The starting design is a 93-residue helical minibinder with no clearly defined resting place on its target, a DUF3805 domain-containing protein from Bacteroidales. All structures and binding outcomes described here are computed predictions, not measurements.

Target sequence: MSKYTIHLDLPGGWEKEESTYTEVDGTDVTHIECHLPDDVAKKDLAVVDIYSGLMPSDTTAADEALANYADIVGFDETDPEDFDPIIEWPFAGKKAYGFEALCEDDSPMRLMCIEIKKGILCIMSICAQNDEKLIETIKLVERNLRYKAEE

Starting binder sequence: MTIFSEEEIEELVELLKAEFREIVRKFGRRRSKKQKLKPTERSRKAMQELVESGDYSYRFVLASIASGNYKRFSSEELNSLLNFGLAEYEARQ

Predicted starting complex, target first:
């Protein structure tokens, strides 16, 4: 049985941590975290988190985007100032669903959910010091993100 | 298109909030750290364009209800959003 995995290697001084865990429903999730070391990141923050695994047949990437939004803000948030629409972007030749927002410290972020291969969900959360760095990092991830079948 | 009373609006809001909770329950266990988020200018513009055009998805409706942003919509916009949301909800039953 083939297994699809996500690979991300960023050039330069980026550090990477990989781990796997299993959800309660038995779904294996690969987590990749990439960041610049503390002596660099303090002046030019950028962090990439990628979560990948099998997508349940009764869901879509857009459903996952909605669920991630809800997890981050909580269900009982009723302040209109907290609205983040679910929007779409082209990414790696596919359609990503997600949102952009500002964190409490005004750092911009984007979360994108994509069915990167049929039945394979990829959730990407990217946070950066400013808009220019955010866009730069998104493009860097797009150029370097790979997936492939494994035995 | 049905024009909903205030009581019917309250009932529909609760119905769609429950549907939102069901969807989120399927995906619970994500590692996102809870935090207060603020909209960006890009997000605000995108939201306004979708509401004005009426060319939004069921997921947009659910997010608008769950976040409380529906309270910012005009009566006409809210009525249209709830008509669409109810139709999508019923189609999935």

Each mutant of the binder is made from, and compared with, the best design so far, called the reference.

The first mutant, K36R/L62K, alters a loop and helix 3, where the unsettled start offers no contacts to assign. One would expect it to bind more weakly than the reference. It too lacks a reliable placement, so contacts cannot explain the difference, and the start remains the reference.

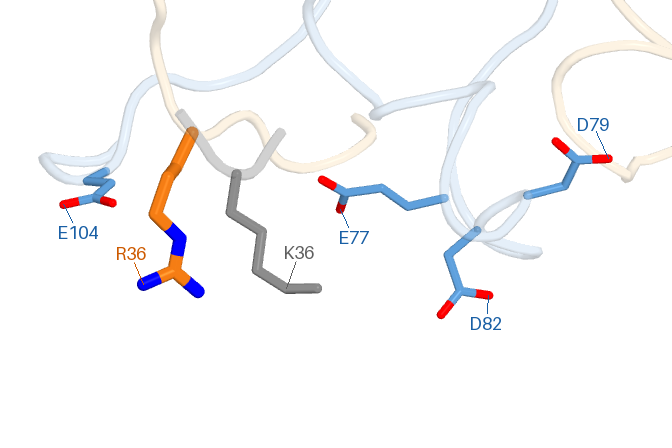
K36R near target E77, D79, D82 and E104, with the old side chain gray, the new one orange and target residues blue. Here and below, any dashes link polar atoms that lie close in one sampled model; some don't hold up in repeat predictions, and the text doesn't count them.

F27A/A63S trims a loop aromatic and adds a hydroxyl to helix 3, again with no earlier contacts to compare. Should the binder carry both, its predicted affinity rises, and this becomes the reference. The binder now settles into place: A27 lies against target E64, while S63 touches target Y69 and P85 and hydrogen-bonds to the I86 backbone. Either mutation could be responsible.

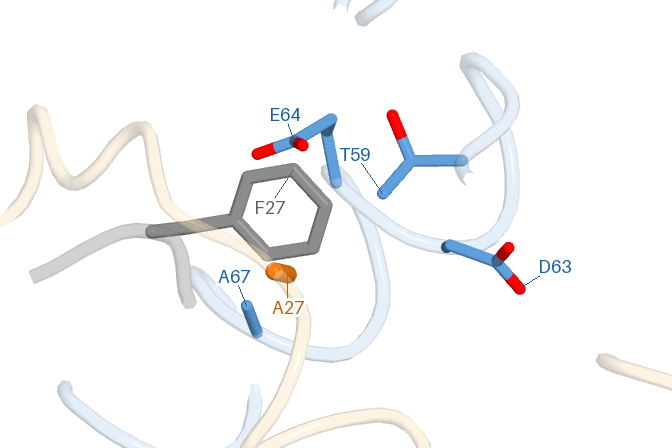
F27A beside target T59, D63, E64 and A67.

In I23R/K34R, the original helix 1 isoleucine rests on target D63 and L66, and the loop lysine grazes D71 and I72. Predicted affinity is neither gained nor lost, so the reference stands. Binder R23 and R34 form salt bridges with target D63 and E77, respectively, but binder R42 nears target R110, a repulsion that may offset them.

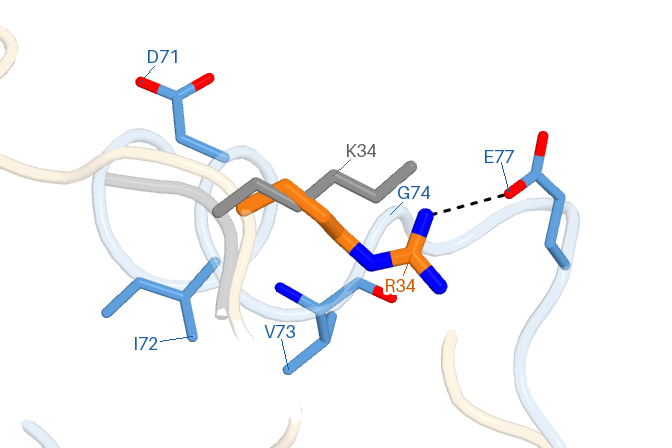
K34R with target D71, I72, G74 and E77.

V24M lengthens a helix 1 residue that sits against target A67 and A70. The computed verdict is worse binding, and valine stays. The binder no longer docks convincingly, suggesting little room for a long side chain opposite these alanines.

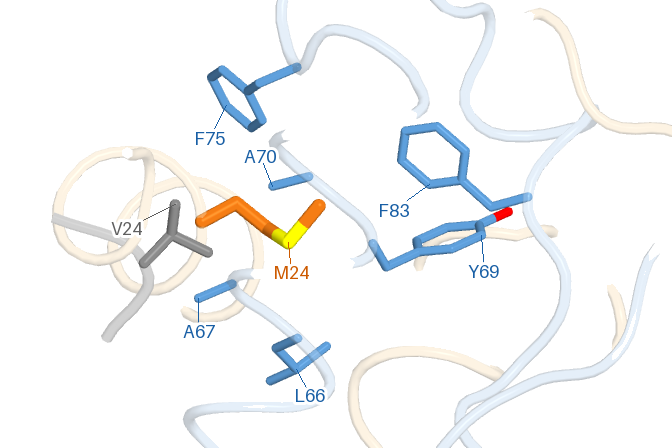
V24M facing target L66, A67, Y69 and A70.

F60Q replaces a helix 3 ring lying on target P85 with an amide. One would expect this mutant to bind more tightly, and it becomes the reference. Binder Q60 hydrogen-bonds to the backbone of target I86, which phenylalanine's side chain cannot do and which plausibly explains the gain.

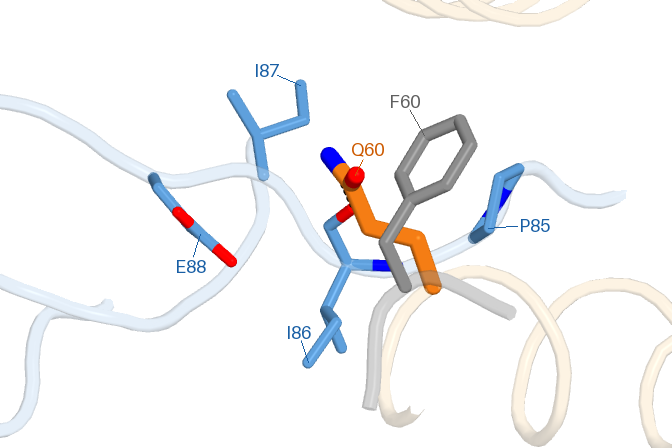
F60Q alongside target P85, I86, I87 and E88.

R59I removes a helix 3 arginine that touches target A62 and forms a salt bridge with D63. With this mutation, predicted affinity falls sharply, and the reference is unchanged. No dependable binding position remains. The lost charge pair or the fit of a branched side chain could be at fault; this mutant alone cannot say which.

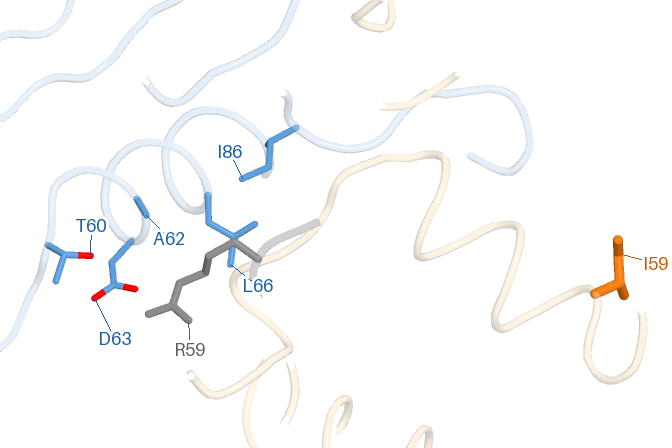
R59I laid onto the earlier design's pose, near target A62, D63, L66 and I86.

S63Y/N69K changes the serine bonded to the backbone of target I86 and a loop asparagine that brushes target F83 and D84. Predicted affinity is lost as a result, and neither is kept. Binder Y63 hydrogen-bonds to target Y69, and binder K69 to the target backbone at P80 and F83. However, the serine's bond disappears and helix 1 loses contacts with target L66 and A70, perhaps displaced by the larger ring.

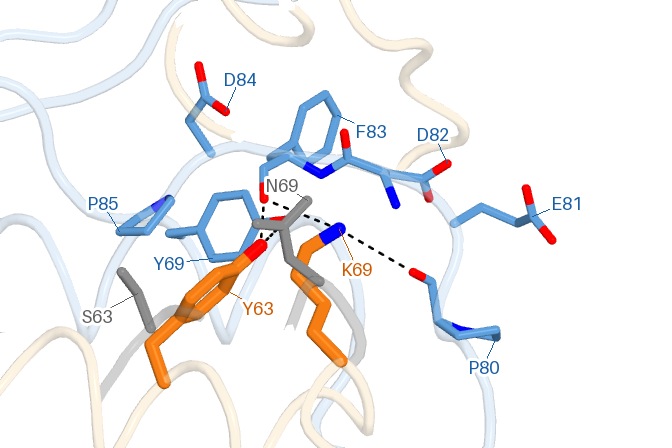
S63Y/N69K among target Y69, P80, F83, D84 and P85.

K36Y/K38M replaces two loop lysines: the first leans on target E104, while the second pairs backbones with target L102 and forms a salt bridge with D106. The modelled verdict is much worse binding, so both lysines stay. The complex becomes ill-defined, suggesting that this loop is an anchor, though the two mutations' effects cannot be separated.

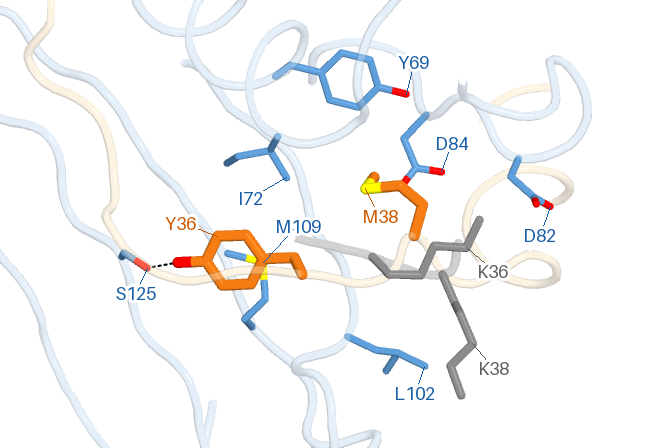
K36Y/K38M with target Y69, I72, D82, D84, L102, M109 and S125.

R59A returns to the arginine that meets target A62 and D63. One would expect this mutant to bind far more tightly, and it becomes the reference. Binder A59 tucks against target I86. The salt bridge is evidently dispensable, so isoleucine's problem was probably shape: a methyl group seems to fit where longer or branched side chains crowd the interface.

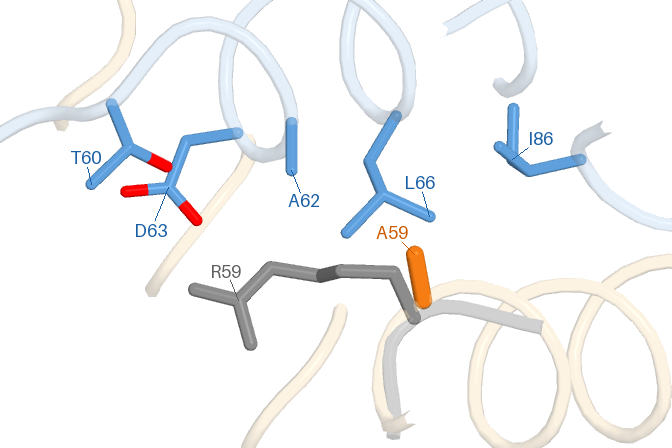
R59A near target A62, D63, L66 and I86.

N69A removes a loop amide that now hydrogen-bonds to the backbone of target F83. Should the binder carry it, computed affinity rises, and the mutation is carried forward. Binder A69 contacts target P85, while binder R31 gains contacts with target Y21, E23 and I123. The benefit may partly reflect a wider resettling of the binder.

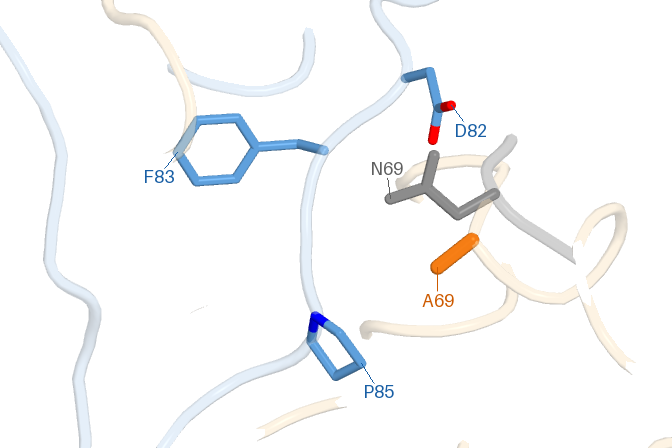
N69A beside target D82, F83 and P85.

R42M neutralizes a helix 2 arginine that forms salt bridges with target E100 and D131. The change costs predicted affinity, so arginine stays. Methionine only skims those two acids, and new contacts elsewhere apparently cannot make up for the lost charge pairing.

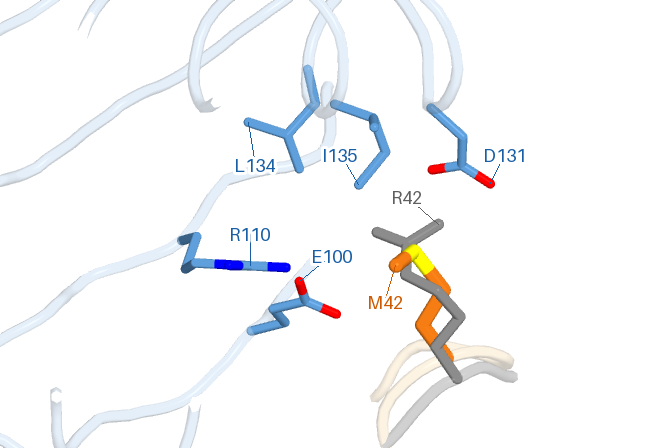
R42M with target E100, R110, D131 and I135.

K38R swaps one positive residue for another where the loop meets target L102 and D106. The computed verdict is steady binding, and the reference keeps lysine. Arginine preserves the backbone pairing and salt bridge, which probably explains the tie; an added hydrogen bond to the backbone of target C103 brings no evident net gain.

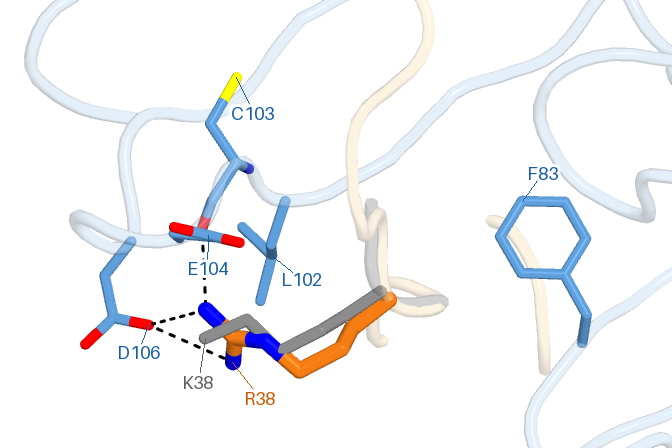
K38R alongside target L102, C103, E104 and D106.

K17L/I23N alters two helix 1 residues, the lysine touching target F75 and the isoleucine touching D63 and L66. One would expect weaker binding from this pair, and it is set aside. Binder L17 finds no lasting partner and N23 only just reaches target D63, so lost packing at either site is a likely cause.

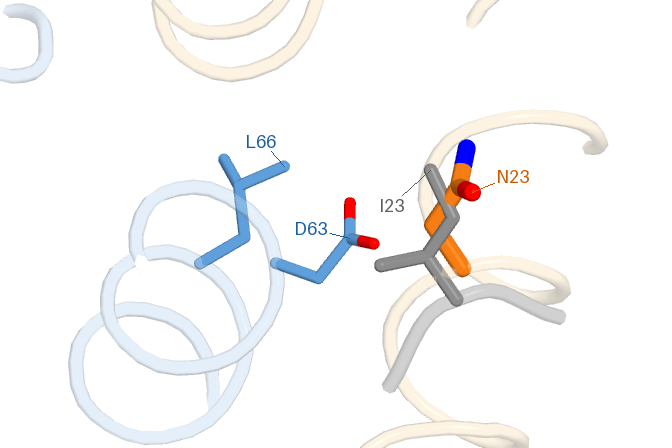
I23N opposite target D63 and L66.

K17W/V24F puts aromatics in place of that lysine on target F75 and the valine on A67 and A70. With both present, predicted affinity falls steeply, and neither is kept. The rings retain those partners, but binder A27, R29 and R30 lose contacts with target E64, L54 and D71, respectively. Bulk at position 24 may lever the loop away, consistent with V24M, although tryptophan could contribute.

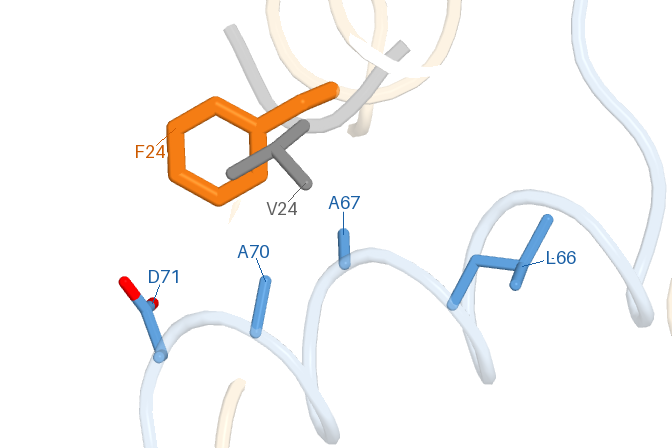
V24F facing target L66, A67, A70 and D71.

S32Y/Q60F replaces a loop serine hydrogen-bonded to target N68 and the glutamine bonded to the backbone of target I86. Predicted affinity is gained, making this the reference. Binder Y32 nestles among target Y51, I72 and L111 and hydrogen-bonds to D49 and the S125 backbone, while binder F60 covers target P85 and I87. Since glutamine earlier outperformed phenylalanine, tyrosine is a plausible source of the gain, but no mutant isolates it.

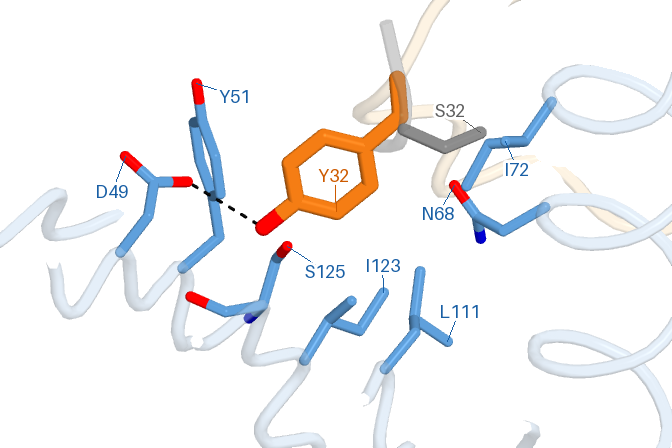
S32Y among target D49, Y51, N68, I72, L111 and S125.

This last mutant is the best overall. It differs from the start by F27A/S32Y/R59A/A63S/N69A, has a confidently modelled interface and is predicted to bind far better.

Final binder sequence: MTIFSEEEIEELVELLKAEFREIVRKAGRRRYKKQKLKPTERSRKAMQELVESGDYSYAFVLSSIASGAYKRFSSEELNSLLNFGLAEYEARQ

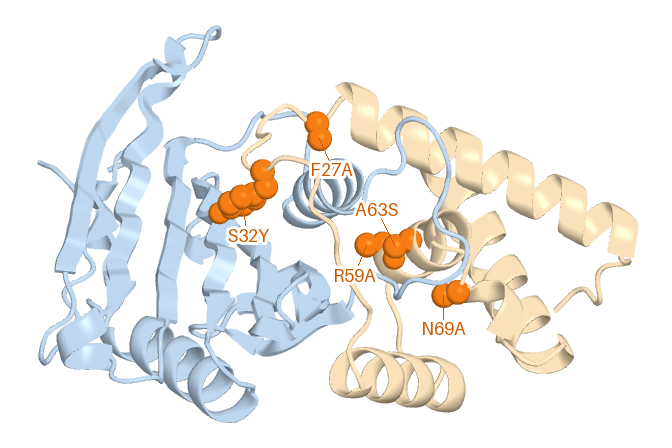
The final complex, with the target pale blue, the binder pale orange and side chains that differ from the start as orange spheres.

Against this target, the predictions favor compact side chains where the binder's helices meet the target's D63–A70 stretch and P85–I86. Binder F20, I23 and V24 supply nonpolar packing, alanine does best at 59, and S63 offers a small hydroxyl to the target backbone. Alanine is also preferred at loop position 69, while position 60 can use glutamine's hydrogen bond or, alongside Y32, phenylalanine's packing.

The binder's long loop and helix 2 favor larger, often positive residues. Y32 combines aromatic packing with hydrogen bonding, lysine or arginine at 38 pairs with target D106, and R42 pairs with target E100. In the final model, binder R29, R30 and R31 meet further acids, and the loop's backbone bonds to the target's at D71, I72, L102 and E104.

The predictions argue against enlarging position 24, placing isoleucine at 59 or neutralizing 42. Less certainly, because these changes came in pairs, they also disfavor tyrosine at 63, asparagine at 23 and removing the lysines at 36 and 38. Even on this acidic surface, an extra salt bridge appears to be worth less than a close fit.